# Fitting a helical minibinder to a TIGR03083 family protein

How can a small helical protein grip a surface that mixes oily patches, exposed backbone and charged side chains? Nonpolar groups must meet closely without crowding, while any polar group taken out of water needs a new partner. The site considered here, on a TIGR03083 family protein from Micromonospora, poses both problems, and the binder is a minibinder of 74 residues. All structures and effects on binding come from computation, and none has been tested by experiment.

Target sequence: MSTAQRHPVTLPGGRADEAYRRVRETAATLLAGSRSAAATPVPTCPEWSVADLVTHLVEVCARVHGRVTGAEPVPVPSGAVPELLELWERLSRPVEEFLDGPMSLDRGIMVMDAFTHELDLRRALDTPPPVDHPALPIAMDVVVKGFAASLEGHGLPPVAAETEYGRWVASAGEPAATMSGPWYEVYLALAGRRSAAQIRSLRWSVDPGRWLPAFTWGPFRMPEPAEAAPRG

Starting binder: SYDLEEVLKRIDDPEVKELFRRAIDMLNSPNFDEEEFNSLVEELKDKMEEKGFSEEKIAGYAFLLKVRAAHYEL

Here is the predicted structure of the unmutated complex.
């Protein structure tokens, strides 16, 4: 098999266990000392409160815990956020050991899920985006690969994404368009957190219209403008 | 439109198309079984390889299905 000239998506290696642990630790820090935060609506997941978002993260951890240990799934009660965070810490130990293995699609997706929900939590709590988060290289790779797969599924030509951290070409071949912006804006566009209007407002080399359907992929859909996250 | 349905429309090989369709059906089922789903995805990858699909396309199809399975509650 020969590789034609390509622009592969490559980020310096992040460690999946460190990345996941950082999300859990950040959530605990952000939620320490604020009992009223639990009821706060999550703008980017409008059917959820902060407590619902934390519950989801713990439920995902519990499912992976059962899979990697062979144990019966641990029930995740409807409970106060401090109890959820304590449960999450306990369940995450075997999960972090699993994440310490070679990078894989399953490990990458778990990191991407956790990281994206940390961004949702930060939005709900009016906390600025993270700087130099170890999950970003992993999560960016995942969302660009998902977008690339969506482009191919729609029969659309490649798109290059450019941020202050680098350049990725989604799909194979010469890109027909480039979208540029801060990492946070580009990531959120790829992760279903930006409306069509917000995606159009990134710096595009050509009109992005034909590519907009591809921003709906996997679990992600472009939100309506009224439901889009406010800018941070 | 939904990315999985768009991919399904573009699959010409009937055996690959059927496996992909079954994977979509499992994702939409209230009785989702992750172990059974992962087994079906591996069967799909094997069939695609047999039929001469590129490694990139095989990985992409598997990726879309697996990432959807991991986050069906967004």
């Amino acid at each position: 098999m020969s590789t034609a000239q390509r622009h592969p998506v490559t980020l310096p290696g992040g460690r999946a266990d460190e990345a996941y642990r950082r999300v859990r630790e950040t959530a605990a820090t952000l939620l320490a000392g604020s009992r009223s935060a639990a009821a706060t609506p999550v703008p980017t997941c409008p059917e959820w409160s902060v407590a619902d978002l934390v519950t989801h993260l713990v439920e995902v951890c519990a499912r992976v815990h059962g899979r990697v240990t062979g144990a019966e799934p641990v029930p995740v009660p409807s409970g106060a956020v401090p109890e959820l965070l304590e449960l999450w810490e306990r369940l995450s130990r075997p999960v972090e050991e699993f994440l310490d293995g070679p990078m894989s699609l399953d490990r990458g997706i778990m990191v991407m899920d956790a990281f994206t929900h940390e961004l949702d939590l930060r939005r709900a709590l009016d906390t600025p985006p993270p700087v130099d988060h170890p999950a970003l290289p992993i999560a960016m790779d995942v969302v660009v690969k998902g977008f690339a797969a969506s482009l191919e599924g729609h029969g659309l030509p490649p798109v290059a994404a450019e941020t202050e951290y680098g350049r990725w070409v989604a799909s194979a071949g010469e890109p027909a368009a480039t979208m540029s912006g801060p990492w946070y804006e580009v990531y959120l566009a790829l992760a279903g957190r930006r409306s069509a209007a917000q995606i159009r407002s990134l710096r595009w080399s050509v009109d992005p219209g034909r590519w907009l359907p591809a921003f709906t992929w996997g679990p992600f859909r472009m939100p309506e403008p009224a439901e889009a996250a406010p800018r941070g | 439109s939904y990315d999985l349905e768009e991919v399904l429309k573009r699959i010409d090989d009937p055996e690959v198309k059927e496996l992909f369709r079954r994977a979509i059906d499992m994702l939409n089922s209230p009785n989702f079984d992750e172990e059974e789903f992962n087994s079906l995805v591996e069967e799909l990858k094997d069939k695609m390889e047999e039929k001469g699909f590129s490694e990139e396309k095989i990985a992409g199809y598997a990726f879309l299905l697996k990432v959807r399975a991991a986050h069906y509650e967004l």

At the outset, the binder's fourth helix lies against target helices bearing Leu105, Ile109 and the stretch from Val142 to Ala149. It also reaches the target loop around Gly218, as does the binder's first helix. Each trial mutates the best design so far and is compared with it.

## The fourth helix and the tail

Trial 1 makes E56A+H71Y in the fourth helix, where Glu56 only grazes target Glu152 and His71 has no lasting contact. Predicted binding is stronger, and both mutations are kept. The binder settles into a different position, with Ala56 against Glu152. Tyr71 meets target Ile109, Met112, Asp113 and Pro219 and hydrogen bonds to Asp113. Removing an acid near another acid may help, as may covering a nonpolar patch with a larger ring, but the two effects cannot be separated.

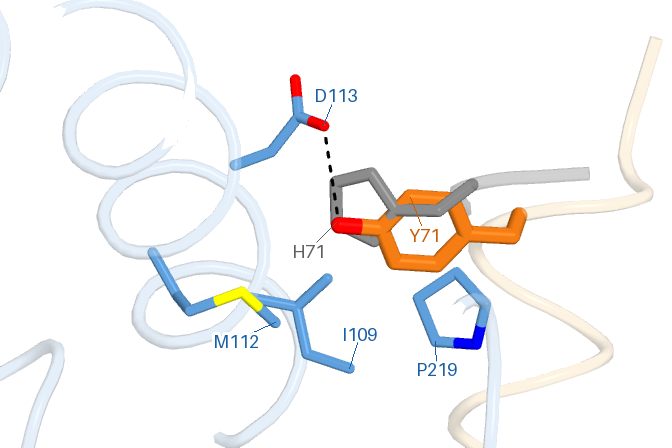
H71Y beside target Ile109, Met112, Asp113 and Pro219, with the old side chain gray, the new one orange and the target's residues blue. Only one of the repeated predictions is pictured each time, with dashes for its possible hydrogen bonds; the text goes by what most predictions agree on, which may be fewer bonds.

Trial 2 tests L74M at the binder's tail, where leucine now just brushes target Arg63. The change is predicted to weaken binding and is dropped. Methionine makes no more contact than leucine did, while binder Ala56 and Lys57 lose their hold on target Glu152 and binder Glu73 loses a salt bridge to target Arg67. The cost seems to lie in these indirect losses.

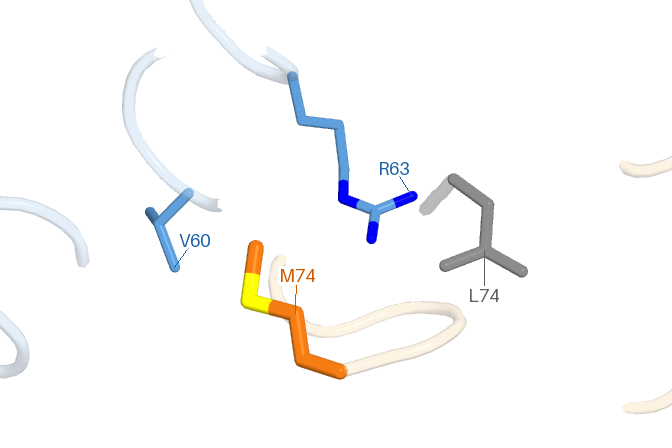
L74M near target Val60 and Arg63, with the old binder overlaid on the new pose.

Trial 3 introduces G60Y+F63Y midway along the fourth helix. Gly60 lightly touches target Ala149, and Phe63 rests on target Leu105, Lys145, Gly146 and Ala149. The modelled interface deteriorates sharply, so neither is retained. The binder can no longer be placed reliably, leaving its contacts uncertain. A ring in place of glycine could crowd the target helix, and a hydroxyl added at position 63 could be buried without a partner.

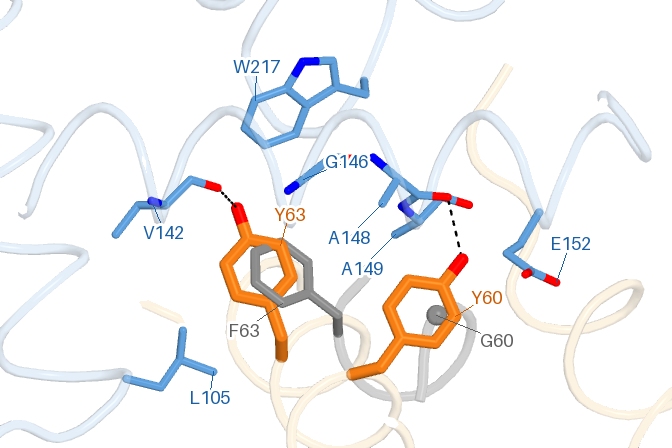
F63Y and G60Y among target residues including Leu105, Val142, Gly146, Ala149 and Glu152.

Trial 4 replaces two charged residues of the same helix through R68W+E73M. Arg68 lies against target Gly218, and Glu73 forms a salt bridge with target Arg67. The pair is favored by the calculation and carried forward. Trp68 covers both Gly218 and Pro219, while Met73 lies along Arg67 and hydrogen bonds to it through the backbone. Elsewhere, binder Lys57 gains a salt bridge to target Glu152 and binder Tyr71 loses its hydrogen bond. A broad ring plausibly suits a glycine and proline surface, though either mutation could account for the gain.

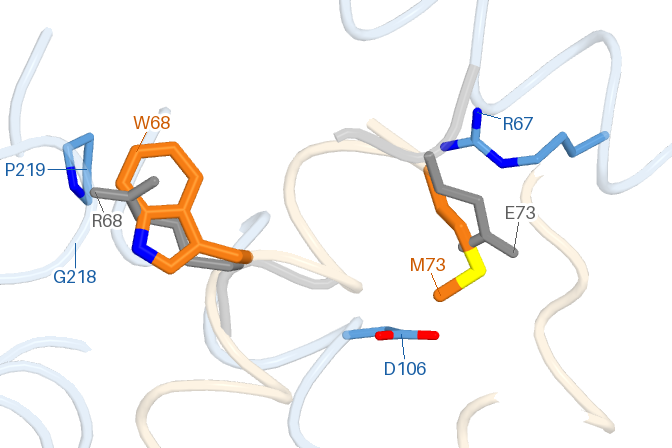
E73M and R68W with target Arg67, Asp106, Gly218 and Pro219, the old binder overlaid on the new pose.

## The first helix and the adjoining face

Trial 5 combines V7Y+L74Q. Val7, in the first helix, contacts target Gly153, while Leu74 now touches target Val60 and hydrogen bonds through its backbone to target Arg63. The result is a much poorer predicted binder and is discarded. Tyr7 still meets Gly153 and Gln74 leans on Arg63, but the binder moves, and its Asp3 loses contact with target Trp217 and Gly218. The bulky tyrosine may pry the first helix away, although the polar tail could also contribute.

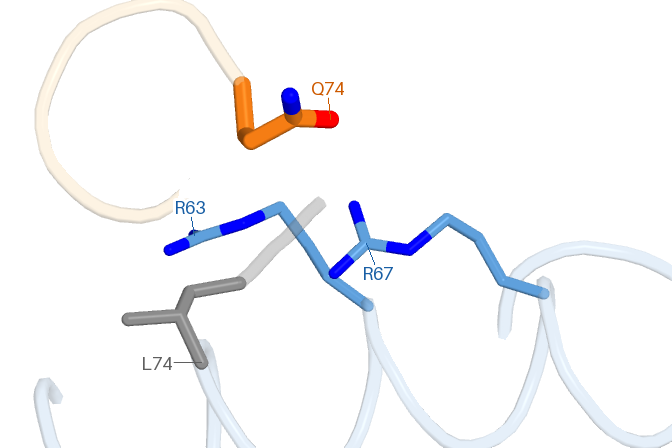
L74Q beside target Arg63 and Arg67, with the old binder overlaid on the new pose.

Trial 6 makes the single mutation R10L in the first helix. Arg10 lies against target His154 and hydrogen bonds to its backbone. Predicted binding is much stronger, and leucine stays. It keeps the His154 contact without the hydrogen bond, and binder Asp3, Tyr61 and Leu64 gain contacts with target Gly218, Gly153 and Ser150, respectively, though the Lys57 salt bridge goes. A compact nonpolar side chain probably lets both helices seat more closely than a long, charged one does.

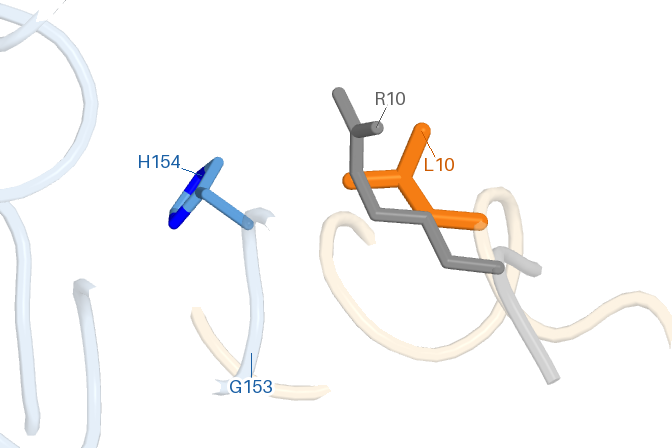
R10L next to target Gly153 and His154.

Trial 7 tries L64Y in the fourth helix, where leucine sits on target Ala149 and Ser150. The mutation is strongly disfavored by the calculation and is not kept. No dependable binding arrangement emerges. Because these target side chains are small, the two helices probably approach too closely to admit a long, rigid ring.

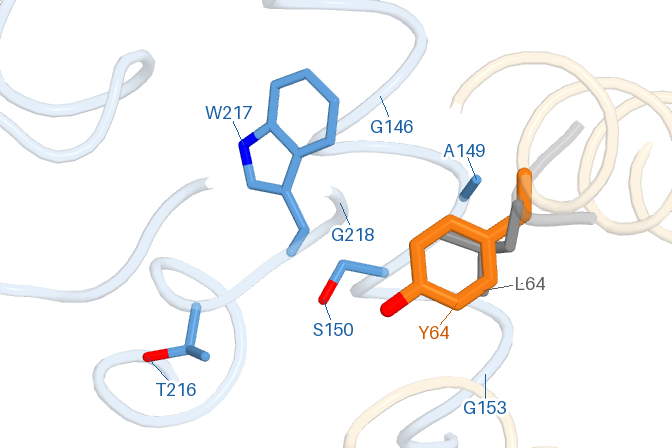
L64Y amid target residues including Gly146, Ala149, Ser150, Gly153 and Trp217.

Trial 8 adds charges with Y2E+G60K. Tyr2, at the start of the first helix, touches target Thr216 and Arg221, and Gly60 skims target Ala149 and Glu152. The pair is predicted to weaken binding greatly and is rejected. Each new charge has an opposite one nearby on the target, yet the model finds no convincing placement for the binder. Losing the ring at position 2 or crowding position 60 may outweigh any attraction.

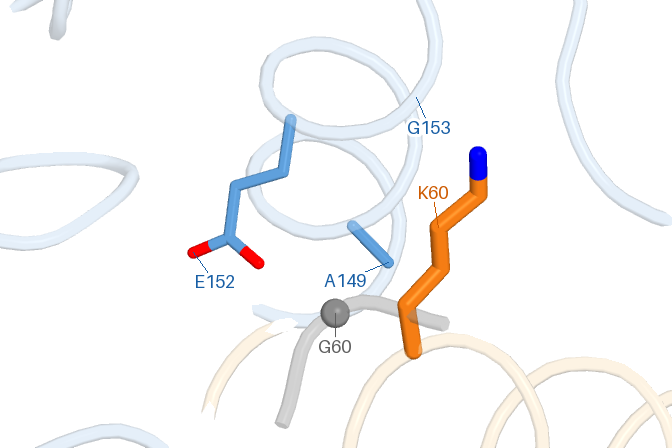
G60K near target Ala149, Glu152 and Gly153.

## The margins of the interface

Trial 9 makes A23G+A70T. Ala23, in the second helix, has no regular contact with the target, and Ala70, in the fourth, only brushes target Asp106 and Ile109. Predicted binding is essentially unchanged, so the best design so far stands. Thr70 makes fuller contact with Ile109, while Gly23 makes none of note. Either that gain is negligible or it is offset by glycine's tendency to loosen a helix.

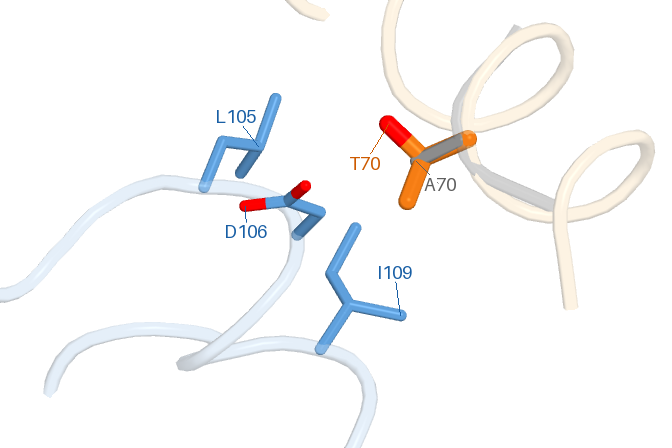
A70T beside target Leu105, Asp106 and Ile109.

Trial 10 pairs L10V+W68Q, altering the leucine on target His154 and the tryptophan over target Gly218 and Pro219. Predicted binding is far weaker, and both earlier residues remain. Val10 merely grazes target Gly153, Gln68 hardly reaches the loop, and binder Asp3 no longer lies against Gly218. Both replacements are smaller, so lost surface coverage is a likely cause.

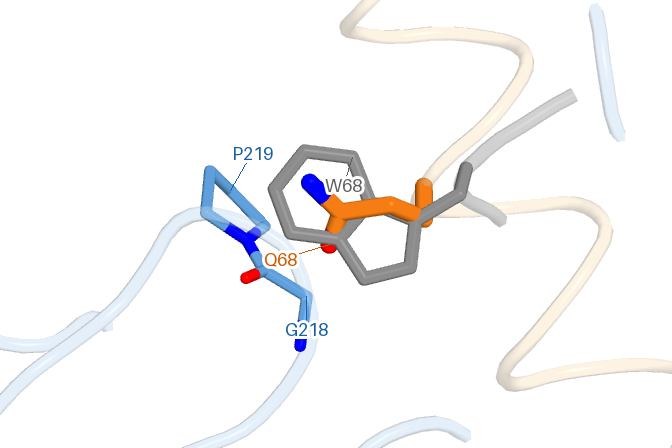
W68Q over target Gly218 and Pro219.

Trial 11 tests K66R+L74K. Lys66, in the fourth helix, has slight contact with target Leu105, and Leu74 hydrogen bonds through its backbone to target Arg63. The modelled interface deteriorates markedly, and the pair is set aside. Arg66 remains peripheral, whereas Lys74 keeps the backbone bond, touches target Val60 and forms a salt bridge with target Asp113. Apart from a loosened contact between binder Asp3 and target Gly218, the contacts offer little explanation. A new salt bridge need not improve a design.

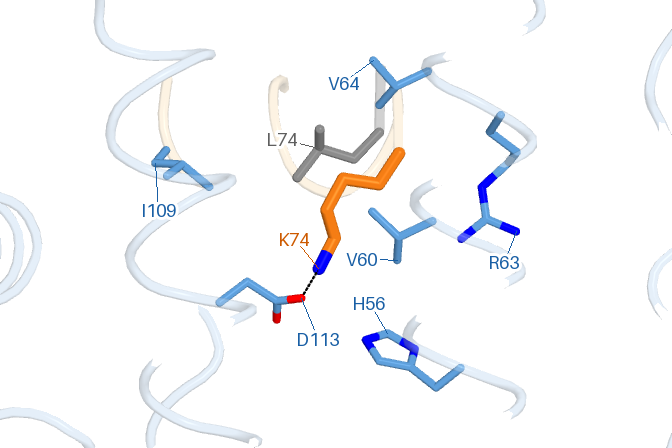
L74K among target His56, Val60, Arg63, Val64, Ile109 and Asp113.

Trial 12 makes D3Q+V7I+L10K+S54N. Asp3 lies along target Thr216, Trp217 and Gly218, hydrogen bonding to the Gly218 backbone. Val7 and Leu10 meet target Gly153 and His154, respectively, and Ser54, in a loop, grazes target Glu152. This combination is heavily disfavored by the calculation and is dropped. Gln3 hydrogen bonds to the backbones of Thr216 and Gly218, but Ile7 loses steady contact, Lys10 only skims Gly153 and Asn54 adds nothing evident. Returning a long cation to position 10 may be harmful, though its share cannot be isolated.

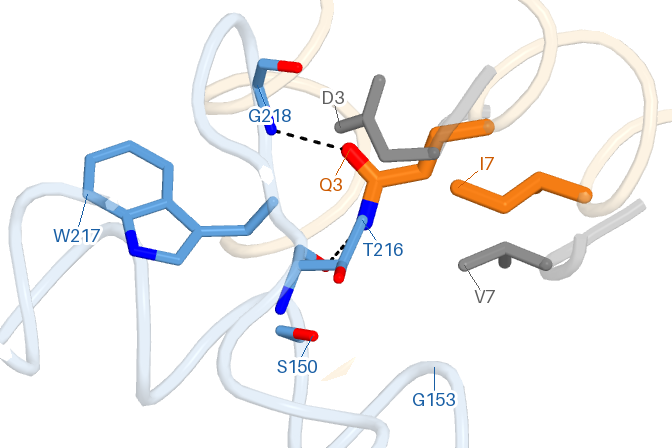
D3Q and V7I with target Ser150, Gly153, Thr216, Trp217 and Gly218.

Trial 13 brings A70M+M73K to the end of the fourth helix. Ala70 is in light contact with target Asp106 and Ile109, and Met73 lies along target Arg67. The design is a far poorer predicted binder and goes no further. Met70 reaches target Ile109 and Met110, but Lys73 has no stable contact, and binder Trp68 slips off target Pro219. Repulsion between the lysine and Arg67 is plausible, as is displacement by the larger residue at position 70.

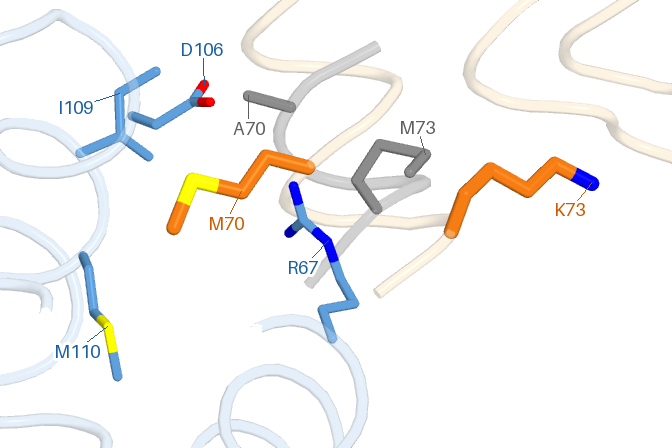
A70M and M73K near target Arg67, Asp106, Ile109 and Met110.

Trial 14 exchanges rings with Y2H, where tyrosine contacts target Thr216 and Arg221. The calculation shows no real preference, and tyrosine is retained. Histidine touches the same residues, suggesting that either flat ring can serve here and that the tyrosine hydroxyl is dispensable.

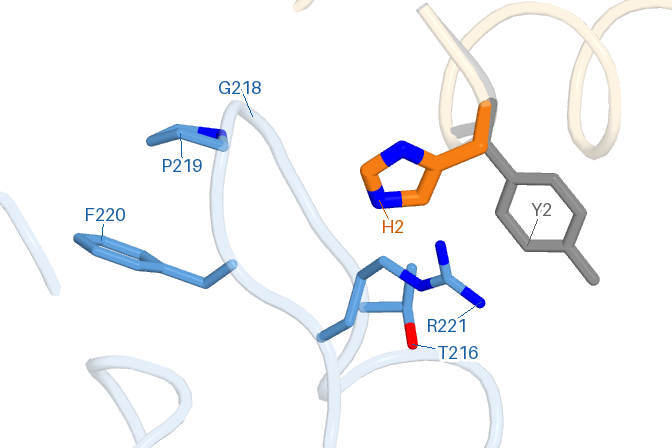
Y2H beside the target loop, including Thr216, Pro219 and Arg221.

Trial 15 combines A59D+Y61L+A70T+L74M in the fourth helix and tail. Ala59 has no steady target contact, Tyr61 rests on target Gly153, Ala70 brushes target Asp106 and Ile109, and Leu74 has its backbone bond to target Arg63. The modelled interface improves, and all four are adopted. Asp59 stays out of contact and Leu61 only grazes Gly153, but Thr70 now sits against Asp106 and Ile109. Met74 keeps the backbone bond and spreads across target Val60, Ile109, Met110 and Asp113.

Fuller coverage of this largely nonpolar patch may explain the gain, although no single mutation can be credited. L74M was disfavored in trial 2, where it did not reach the patch, so its value appears to depend on the surrounding design.

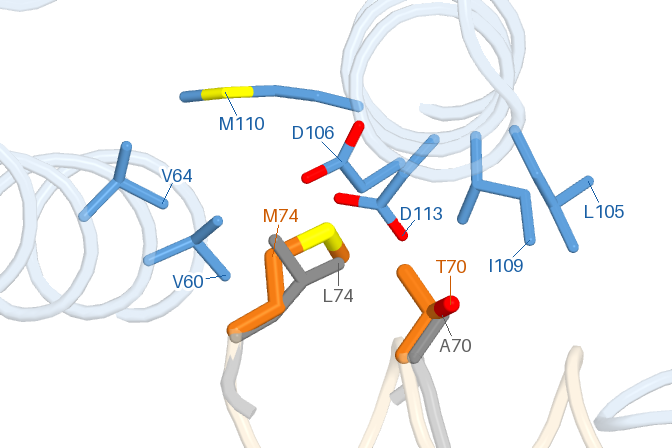
L74M and A70T among target residues including Val60, Asp106, Ile109, Met110 and Asp113.

## The middle of the fourth helix

Trial 16 makes G60S+F63V. Gly60 skims target Ala149 and Glu152, while Phe63 spans target Leu105, Lys145, Gly146 and Ala149. Predicted binding is much weaker, and the pair is rejected. Ser60 touches Ala149 and hydrogen bonds to the Lys145 backbone, but Val63 reaches only Leu105 and Lys145. The binder shifts, pulling its Tyr2 off the target loop. Valine probably underfills the space, and even serine may alter the spacing between the helices.

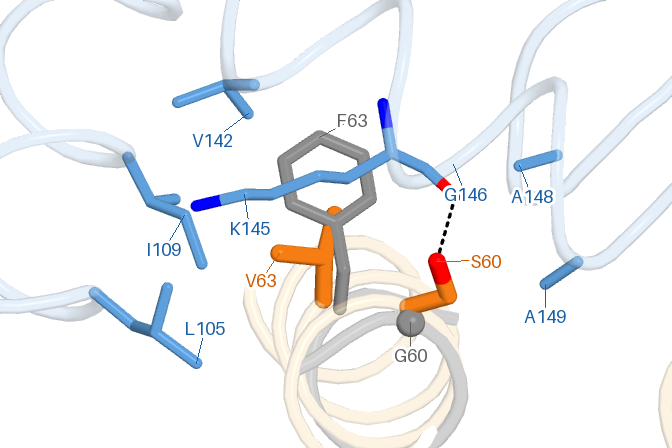
F63V and G60S with target residues including Leu105, Lys145, Gly146 and Ala149, the old binder overlaid on the new pose.

Trial 17 tests A56I+F63M, replacing the alanine against target Glu152 and the same central phenylalanine. The change is predicted to weaken binding substantially and is not kept. Ile56 meets target Ala172 instead, and Met63 contacts target Leu105, Ile109, Val142 and Lys145 but leaves Gly146 and Ala149. The binder moves, and its Tyr2 and Asp3 lose some of their loop contacts. A flexible chain may not replace a flat ring, or the extra bulk at position 56 may push the helix aside.

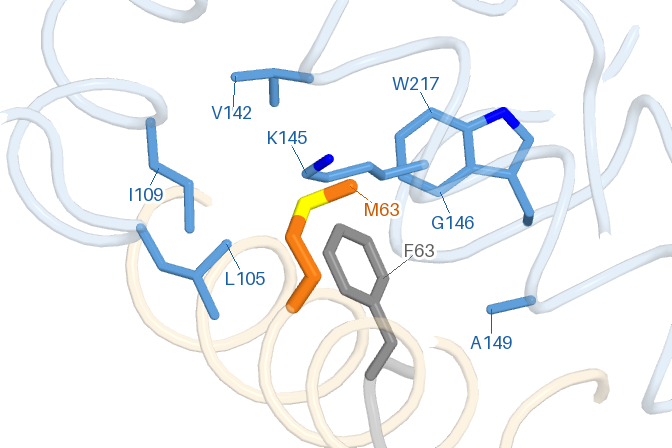
F63M among target residues including Leu105, Ile109, Val142, Lys145, Gly146 and Ala149.

Trial 18 makes L61Q+L64F, where Leu61 lightly touches target Gly153 and Leu64 sits on target Ala149 and Ser150. The modelled interface deteriorates severely, and both leucines stay. The binder's position becomes too uncertain for contacts to be assigned. Together with trial 7, this suggests that position 64 lacks room for an aromatic ring, although glutamine may share the blame.

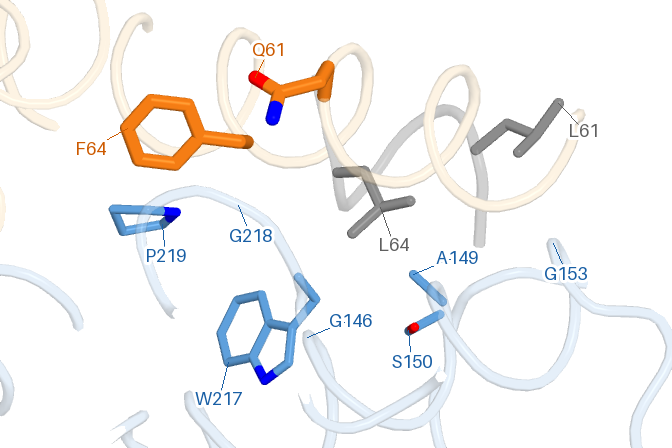
L64F and L61Q near target residues including Ala149, Ser150, Gly153 and Trp217.

## The interface as a whole

The best design overall comes from trial 15 and carries R10L+E56A+A59D+Y61L+R68W+A70T+H71Y+E73M+L74M. It is a far better predicted binder than the starting design, and its interface is modelled with confidence.

Final binder: SYDLEEVLKLIDDPEVKELFRRAIDMLNSPNFDEEEFNSLVEELKDKMEEKGFSEAKIDGLAFLLKVWATYYMM

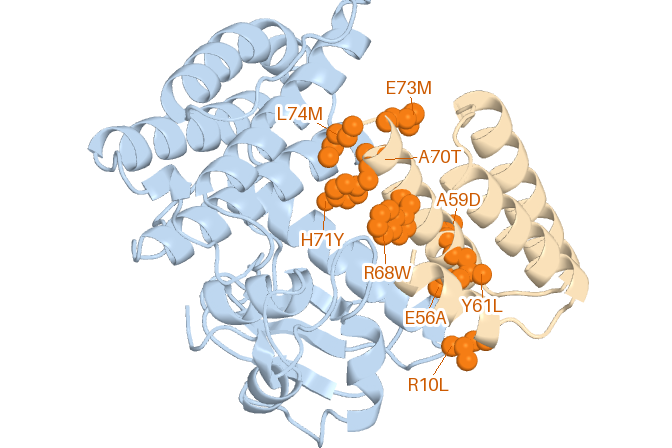
The final complex, with the target pale blue, the binder pale orange and the side chains that differ from the start shown as orange spheres.

The predictions favor a closely fitted, mostly nonpolar fourth helix. At its center, binder Phe63 covers the surface from target Leu105 to Ala149, Leu64 fits against target Ala149 and Ser150, and Val67 meets target Ile109 and Trp217. Small residues appear to suit binder positions 56 and 60, with Lys57 hydrogen bonding to the backbone of target Glu152. Farther along, the favored designs place large rings at binder positions 68 and 71 around target Pro219, methionine at 73 along target Arg67, and Thr70 and Met74 by target Ile109.

The first helix supplies a second grip. Here the predictions favor leucine at binder position 10 against target His154, the clearest gain from a single mutation. They retain Val7 on target Gly153, Asp3 along the target loop at Gly218, and a ring, tyrosine or histidine, at position 2.

The calculations argue against an aromatic ring at binder position 64. With less certainty, since these mutations came in combination, they also argue against enlarging Gly60 or Val7, replacing Phe63, shrinking Leu10 or Trp68, and placing lysine at positions 10, 73 or 74. Across this site, a matching shape appears to count for more than an added hydrogen bond or salt bridge.